# Shaping an antibody against a Methanocella DUF4258 protein

An isoleucine near the start of a helix, with a negatively charged aspartate right beside it, gave this site its character: oily surface and polar groups at close quarters. The target was a DUF4258 domain-containing protein from Methanocella conradii, possibly just one domain of it, and the binder was an antibody Fv.

Target: MSKKPRISVGHIKKLIKDGRVEFNEHGLYRSIQRNITIDQAIYTIMNGELIEKNENITPYPTAKFRCEIDGKMLIVHITQSRFYIVIRTVYWES

Starting design: VH: EVKLVESGGGLVKPGGSLKLSCAASGFTLSSYYMSWVRQTADKRLEWVASITPLGYIFYSGSVKGRFTISRDIARNILYLQMSSLRSEDTAMYYCARALNDLYGMDHWGQGTLVTVSS VL: DVVVTQTPLSLPVSLGDQASISCRSSEVPPSKDRLKLIEWYLQKPGQSPKLLIYKLSDRYPGVPDRFSGSGSGTDFTLKISRVEAEDLGVYYCFDNFFSRSKFGGGTKLEIK

Predicted structure:
């Protein structure tokens, strides 16, 4: 059993389909502040491009996804924990 | 005026199937997070399934693989297709609309009764 | 799995009393970073549930300010500062957690 899981887009998508997605406090605050819906965030993870991953951070790896939403590029930063996807922040790429 | 009207409930034998409908008026159904919630005779509430405006779907573990939430956008109707029904699925089924993206079910229908009995 | 427990099951009060209803929500495995946006609903006899509180502490428009929601971690509370007759019924908390969303078992607020 690995103690340092790697980013797996397939696993991330499976977790989302199983409803294993949550916001931390910062991510929720940013979504409200920036008028970004949970639907847009999920869409970006499911249909967007993986543009960054960090597999050397503890305790869990992180990733960024990017997708065009209504003419603007949305960035979603997540943690892939063992059992959940945690949305850490969301923002529009300027 | 926002209004939700459920229908299609009835008596069905275990292992059977039933399709519930929720007619929505006063708003565009596909612009909102829509949910099914059920209430058993002991008054316990259980969230069943939700569909987002973009069409992502979440199911409770108790119904996943047996129930299918869907919608007819043109007719403004939310559906719940139930199959492999069990006695524990006996409940009043409510259709609900979320206030925001996911949070706060602010409009509920009157419910439709499903009884699963041999 | 998410487990949501409400206490008490029945809460007898006199009109004008303060009432406090507890909701405990926990999951296995624990998620320490999860923000629990507890919702509160009131169901009166013969009616569908009505939204009172969402996102932990936000009152739905039209809900009197005598209702307040609070809490953190696993422990959450709905307070009613001065109970009125229209407040009677069964209260449910709801932990909104996508496919793991769960209602509490309910608390019946009733006259002594």
């Amino acid at each position: 059993m690995s103690k340092k899981p790697r980013i797996s887009v397939g696993h991330i998508k499976k977790l989302i389909k199983d409803g294993r997605v949550e916001f931390n406090e910062h991510g929720l605050y940013r979504s409200i502040q920036r008028n970004i819906t949970i639907d847009q965030a999920i869409y970006t993870i499911m249909n967007g491009e993986l543009i960054e991953k960090n597999e050397n951070i503890t305790p869990y790896p992180t990733a960024k996804f990017r997708c065009e939403i209504d003419g603007k590029m949305l960035i979603v930063h997540i943690t892939q924990s063992r059992f959940y996807i945690v949305i850490r922040t969301v923002y529009w790429e300027s | 005026e926002v209004k939700l009207v459920e229908s299609g409930g009835g008596l069905v034998k275990p292992g059977g199937s039933l399709k519930l409908s929720c007619a929505a008026s006063g708003f565009t159904l596909s612009s909102y997070y829509m949910s099914w919630v059920r209430q058993t005779a002991d008054k316990r509430l259980e969230w069943v399934a939700s569909i987002t405006p973009l069409g992502y779907i979440f199911y409770s573990g108790s119904v996943k693989g047996r129930f299918t939430i869907s919608r007819d956008i043109a007719r403004n109707i939310l559906y719940l297709q139930m199959s492999s029904l069990r006695s524990e699925d006996t409940a009043m089924y409510y259709c609900a609309r979320a206030l925001n993206d996911l949070y706060g079910m602010d409009h509920w229908g009157q419910g439709t009764l499903v009884t699963v009995s041999s | 799995d998410v487990v949501v427990t409400q206490t008490p099951l029945s809460l007898p009060v006199s009109l004008g009393d303060q009432a406090s209803i507890s909701c405990r929500s926990s999951e296995v495995p624990p998620s320490k970073d999860r923000l629990k946006l507890i919702e509160w609903y009131l169901q009166k006899p013969g009616q569908s549930p009505k939204l009172l509180i969402y996102k932990l502490s936000d009152r739905y428009p039209g809900v009197p300010d005598r209702f307040s929601g609070s809490g953190s971690g696993t422990d959450f509370t709905l307070k009613i500062s001065r109970v009125e007759a229209e407040d009677l019924g069964v209260y449910y908390c709801f932990d909104n957690f996508f496919s793991r969303s769960k209602f509490g078992g309910g608390t019946k607020l009733e006259i002594k």

All structures and outcomes here are model predictions, so experiments might show something different. Binder residues are marked VH or VL and numbered sequentially along each chain, not by an antibody scheme.

At the start, the target's isoleucine, I38, lay against VH D101, VH L102 and VL F98, while its neighbor D39 hydrogen-bonded to VH T52 and the backbone of VH L54. Each candidate was built from, and compared with, the best design so far: the incumbent.

## 1. VL L37R + F97Q + S99N

The predicted outcome for VL L37R + F97Q + S99N was a large loss. The original residues had rested against target L28, E22 and G19, respectively, and the candidate had no reliable pose. Making two hydrophobic side chains polar may have been costly, but the three effects could not be separated.

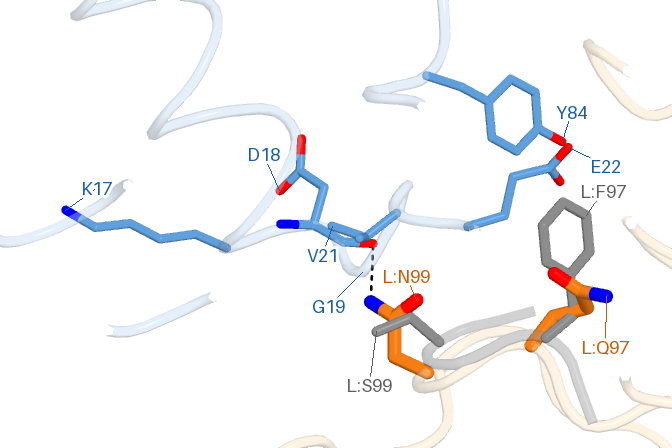
VL S99N and F97Q near target G19, V21 and E22, with old side chains gray, new ones orange and target residues blue. These views use one predicted model apiece and draw its polar contacts as dashes; the text goes by what most predictions agree on, which may be fewer bonds.

## 2. VL K36Q

With VL K36Q present, the binder's hold was predicted to loosen. This CDR-L1 lysine had no consistent target contact, yet the neutral glutamine version could not be placed confidently. The contacts offered no explanation.

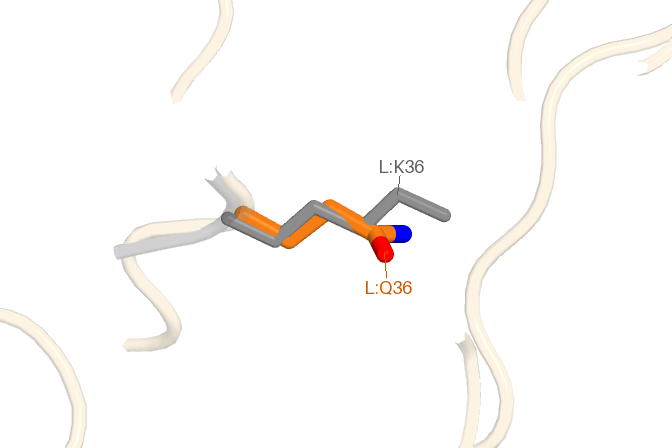
VL K36Q laid onto the earlier pose, with no target residue close enough to draw.

## 3. VH L54A

After VH L54A, predicted affinity stayed about the same. The pose shifted and alanine no longer reached target Y43, but it kept the packing and backbone hydrogen bond with D39. The backbone of this CDR-H2 position probably mattered more than its bulk. The incumbent kept its leucine.

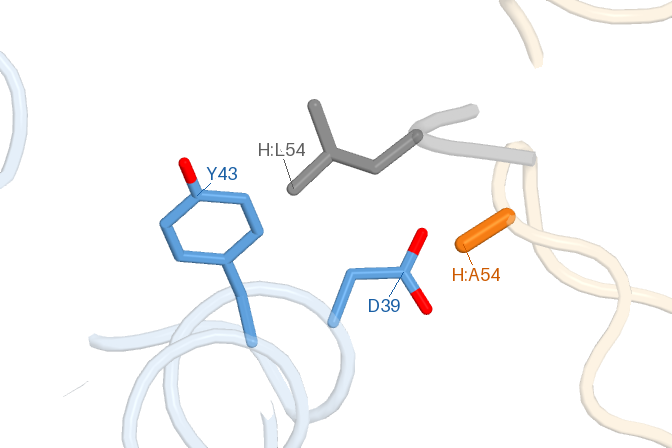
VH L54A beside target D39 and Y43.

## 4. VL F97L

VL F97L came out as a large predicted loss. The CDR-L3 phenylalanine had lain against target E22, and leucine left no dependable pose. Hydrophobicity alone was apparently insufficient: the flat ring may have supplied a shape that neither leucine nor the earlier glutamine could match.

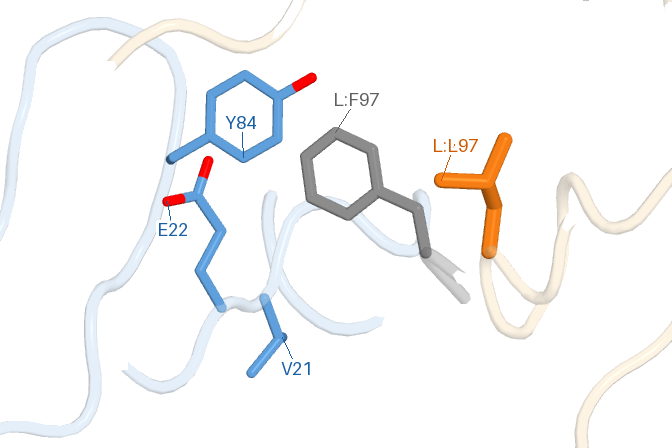
VL F97L near target V21, E22 and Y84.

## 5. VH Y103L + VL L35G + VL K36Q

Given VH Y103L + VL L35G + VL K36Q, the modelled hold tightened. In CDR-H3, leucine packed against target I32, where tyrosine had made no lasting contact, a plausible match of two aliphatic side chains. VL G35 gave up leucine's packing on target L28 and only grazed the stretch around it, while VL Q36 made no stable contact.

VL K36Q had hurt on its own, so context evidently mattered, though no single substitution could claim the gain. All three entered the new incumbent.

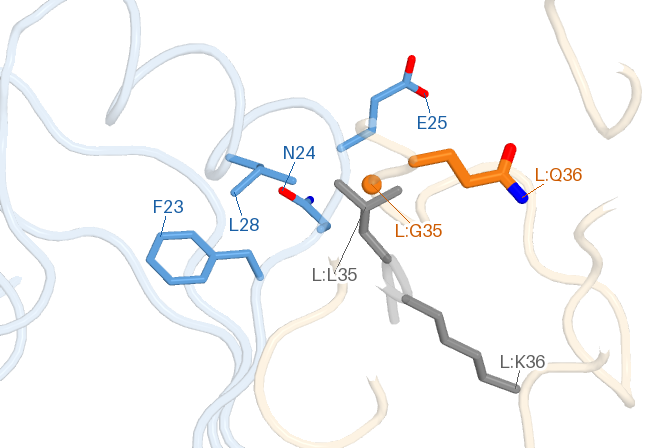
VL L35G and K36Q with target F23, N24, E25 and L28.

## 6. VH D101E + VL D33E + VL G35L

With VH D101E + VL D33E + VL G35L, predicted affinity fell sharply. VH E101 preserved aspartate's contacts with target T37 and I38, but the pose moved. VL position 33 lost its backbone-to-backbone hydrogen bond with target E25, and the restored VL L35 merely brushed target I32 and Q33. VH F58 also left target V21, suggesting a disturbance beyond the substituted positions.

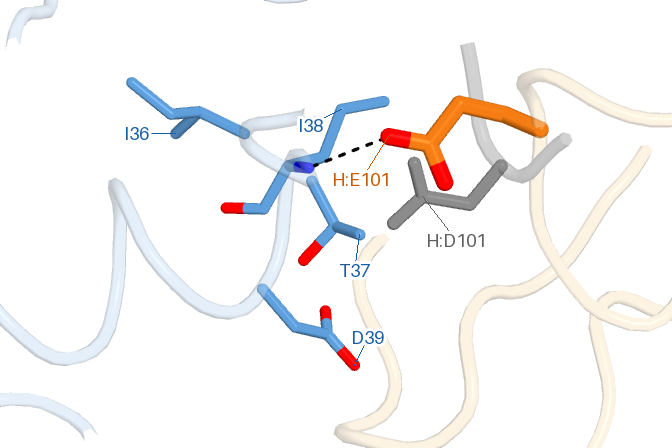
VH D101E beside target I36, T37, I38 and D39.

## 7. VH L102P + VL D33E + VL G35N

The computed result for VH L102P + VL D33E + VL G35N was a heavy loss. VL E33 found target H26 and Y29, while VL N35 made no regular contact. Proline still touched target I38, but neighboring VH D101 lost both its packing and its hydrogen bond there. Proline's constrained backbone may have distorted CDR-H3, although it was not tested alone.

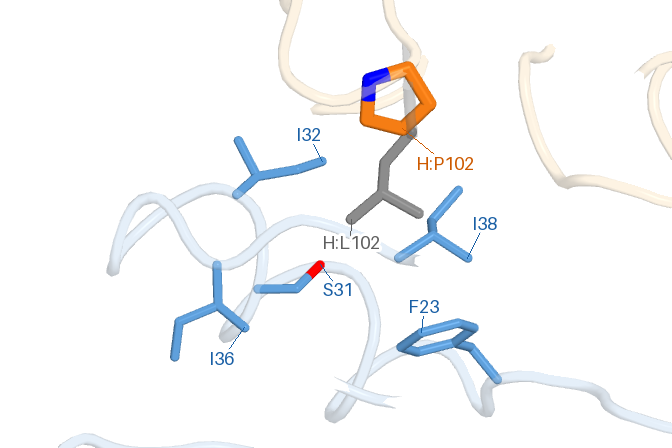
VH L102P among target F23, I32, I36 and I38.

## 8. VH L54N + VL D33Y + VL G35F

When VH L54N + VL D33Y + VL G35F were present, the predicted hold loosened greatly. The old residues had bonded to target D39, bonded to target E25 and skimmed that same helix, respectively. No trustworthy pose emerged, so crowding by two new rings in CDR-L1 remained only a guess.

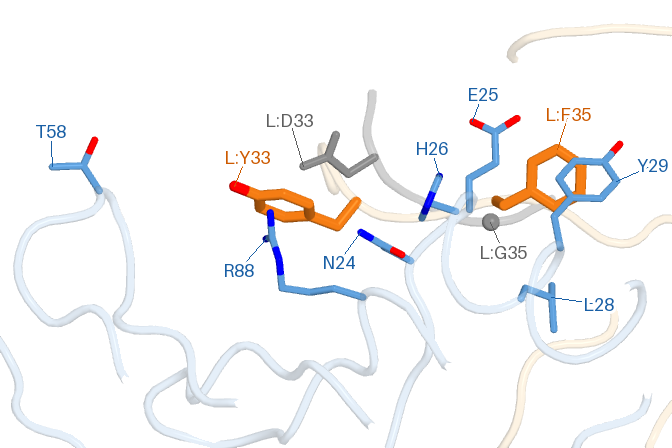
VL D33Y and G35F laid onto the earlier pose, near target E25, H26, L28 and Y29.

## 9. VL P29S

Following VL P29S, computed affinity dropped steeply. The proline had no persistent target contact, and the serine version had no credible pose. Proline restricts backbone motion, so it may have been holding CDR-L1 in a useful shape.

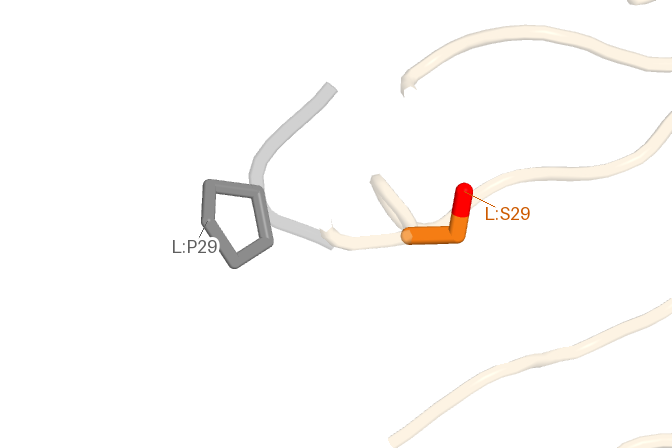
VL P29S laid onto the earlier pose, with no target residue within drawing range.

## 10. VH L102V + VL L37W + VL R100Y

VH L102V + VL L37W + VL R100Y amounted to a major predicted loss. VH L102 had packed on target I38, VL L37 had nestled against target L28, Y29 and I32, and VL R100 had formed a salt bridge with target E22. Shortening one leucine, enlarging the other and removing the charge left no reliable pose. Any of these could have been responsible.

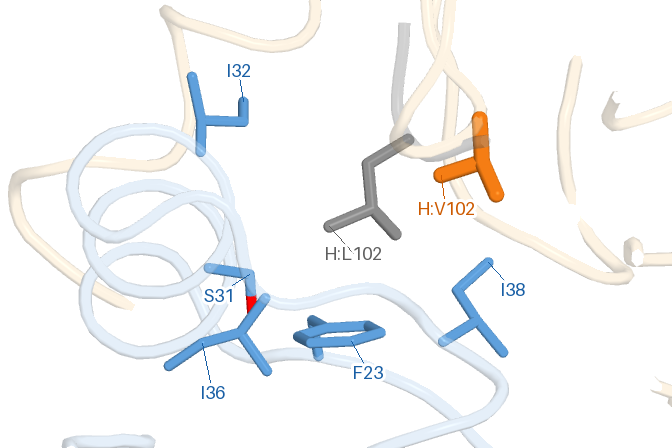
VH L102V laid onto the earlier pose, near target F23, I32 and I38.

## 11. VL G35S

With just VL G35S, the hold was expected to loosen severely. Glycine had only skimmed target F23, N24, E25 and L28, yet serine left the pose unresolved. Every candidate replacing this glycine had fared badly. Although the starting design accommodated leucine, the revised loop may have needed glycine's small size or backbone freedom.

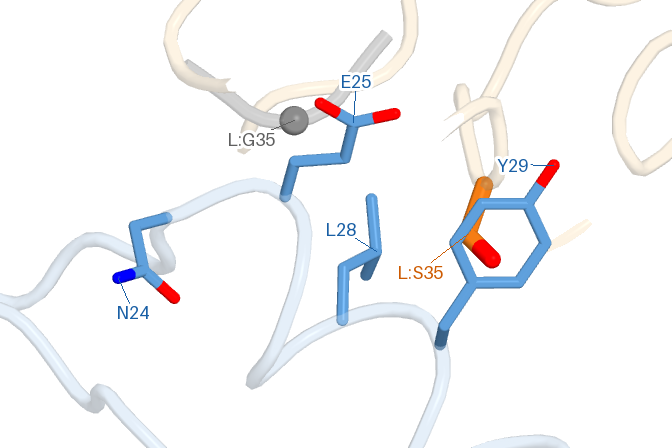
VL G35S laid onto the earlier pose, beside target N24, E25, L28 and Y29.

## 12. VH I57V + VH D101N + VL D33E

With VH I57V + VH D101N + VL D33E, predicted affinity increased. VH N101 kept aspartate's contacts and added a hydrogen bond to the target I36 backbone. An amide can donate hydrogen bonds, and being neutral may have helped near target D39. VL E33 traded the bond with target E25 for packing on Y29, while VH position 57 remained peripheral.

Elsewhere, VH F58 left target G19 and gained I42. The credit could not be divided, and all three substitutions were carried forward. VL D33E had also appeared in two losing combinations, a reminder not to judge a substitution by its company.

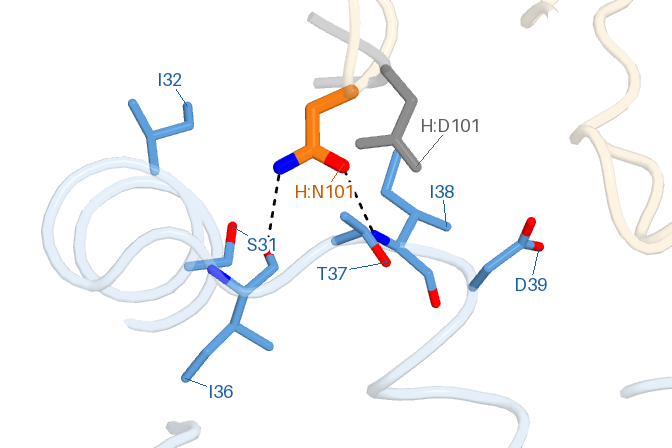
VH D101N beside target I36, T37, I38 and D39.

## 13. VH Y56I + VH Y59L + VL S31Q

The modelled outcome of VH Y56I + VH Y59L + VL S31Q was a large loss. VH Y56 had spanned target I16, D39 and I42, whereas isoleucine reached only I42. VL Q31 lost serine's hydrogen bond to target E25, and VH position 59 had no regular contact either way. Reduced coverage and the missing bond were both plausible causes.

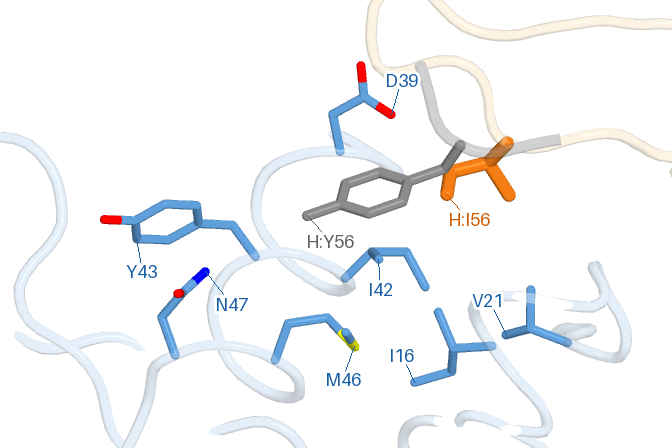
VH Y56I near target I16, D39, I42 and M46.

## 14. VH P53V + VL R34K + VL F98P

Once VH P53V + VL R34K + VL F98P were in place, the computed hold loosened. VH V53 gained a backbone hydrogen bond to target D39, and VL K34 exchanged a backbone hydrogen bond to target E25 for a salt bridge. However, VL P98 lost the ring's contacts with target E22 and I38, touching F23 and L28 instead. VH N101 also stopped packing on I38. The new polar contacts perhaps could not offset the lost packing.

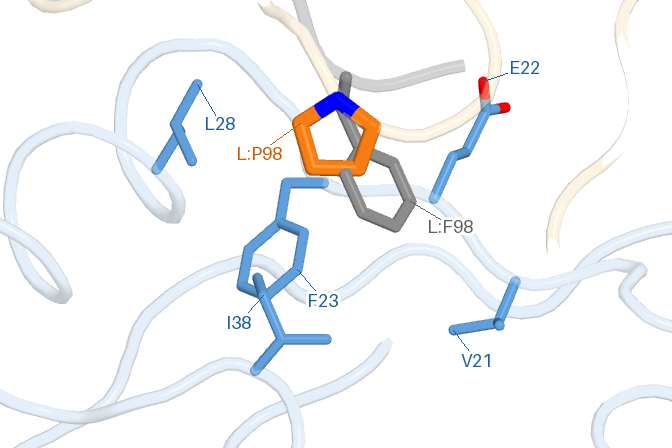
VL F98P among target E22, F23, L28 and I38.

## 15. VL S99V

After VL S99V, affinity was predicted to rise, making this the incumbent. Valine surrendered serine's hydrogen bond to target E22 and only lightly touched V21 and E22, so direct contacts hardly explained the gain. Its branched side chain may have reseated CDR-L3. VH L102 gained target L28 and VH F58 regained G19, although VH F58 and VH N101 lost packing on I38, and the latter lost its bond to I36.

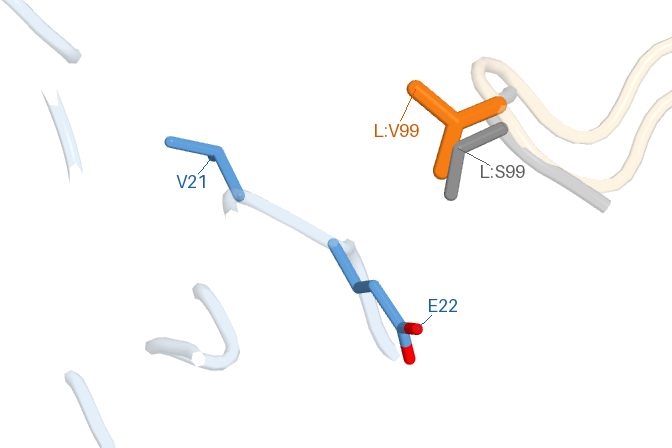
VL S99V beside target V21 and E22.

## 16. VH Y56V + VH L103Y + VL E33Q

The prediction for VH Y56V + VH L103Y + VL E33Q was a large loss. VH V56 kept target I42 but lost I16, as isoleucine had. The restored VH Y103 only brushed target L28 and I32, where leucine had packed on I32. VL Q33 retained target Y29 but lost the hydrogen bond to H26. The pose also shifted, and no single cause could be isolated.

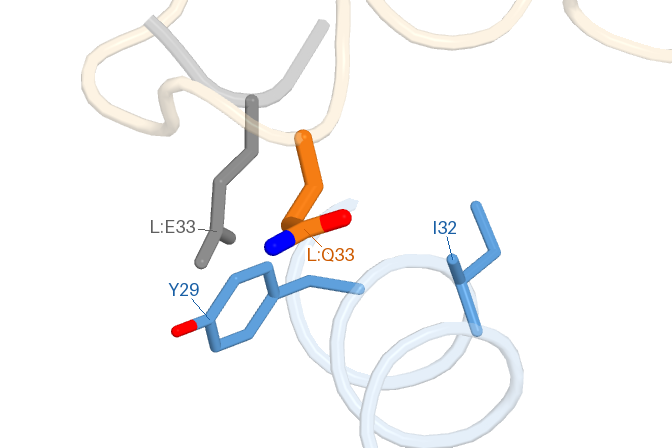
VL E33Q near target Y29 and I32, with the old binder laid onto the new pose.

## What this target wants from a binder

Candidate 15 was the best overall, with a confidently modelled interface and predicted binding far better than the start. It carried VH I57V + D101N + Y103L and VL D33E + L35G + K36Q + S99V.

Final design: VH: EVKLVESGGGLVKPGGSLKLSCAASGFTLSSYYMSWVRQTADKRLEWVASITPLGYVFYSGSVKGRFTISRDIARNILYLQMSSLRSEDTAMYYCARALNNLLGMDHWGQGTLVTVSS VL: DVVVTQTPLSLPVSLGDQASISCRSSEVPPSKERGQLIEWYLQKPGQSPKLLIYKLSDRYPGVPDRFSGSGSGTDFTLKISRVEAEDLGVYYCFDNFFVRSKFGGGTKLEIK

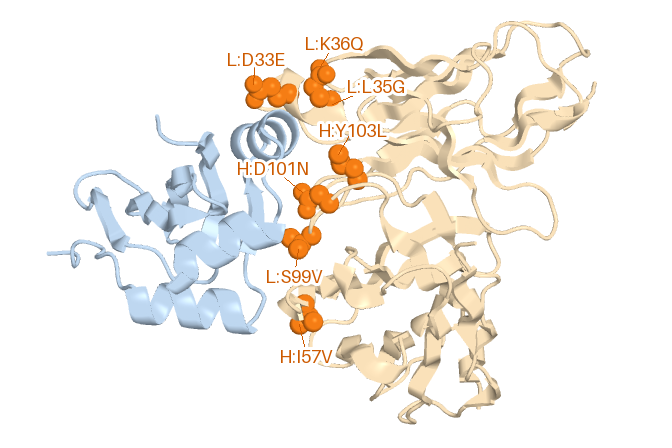
The final complex, with the target pale blue, the binder pale orange and side chains that differ from the start as orange spheres.

The predictions favored leucines at VH 102, VH 103 and VL 37 to cover target L28, I32 and I38. They also favored rings: VH Y56 and F58 around target I16, V21 and I42, and VL F97 and F98 along V21 to L28, with the latter reaching I38. Most of these preferences came from combined substitutions and remained tentative.

Polar partners completed the modelled interface. VH T52 and the VH 54 backbone met target D39, neutral VH N101 bonded to the I38 backbone, VL S31 and R34 engaged E25, and VL E33 bonded to H26.

Single substitutions gave the clearest guidance. The predictions favored keeping VL P29, G35 and F97 and choosing valine over serine at VL 99, while tolerating alanine at VH 54. They argued against shrinking the interface rings, or assuming that a loop residue with little target contact was free to change.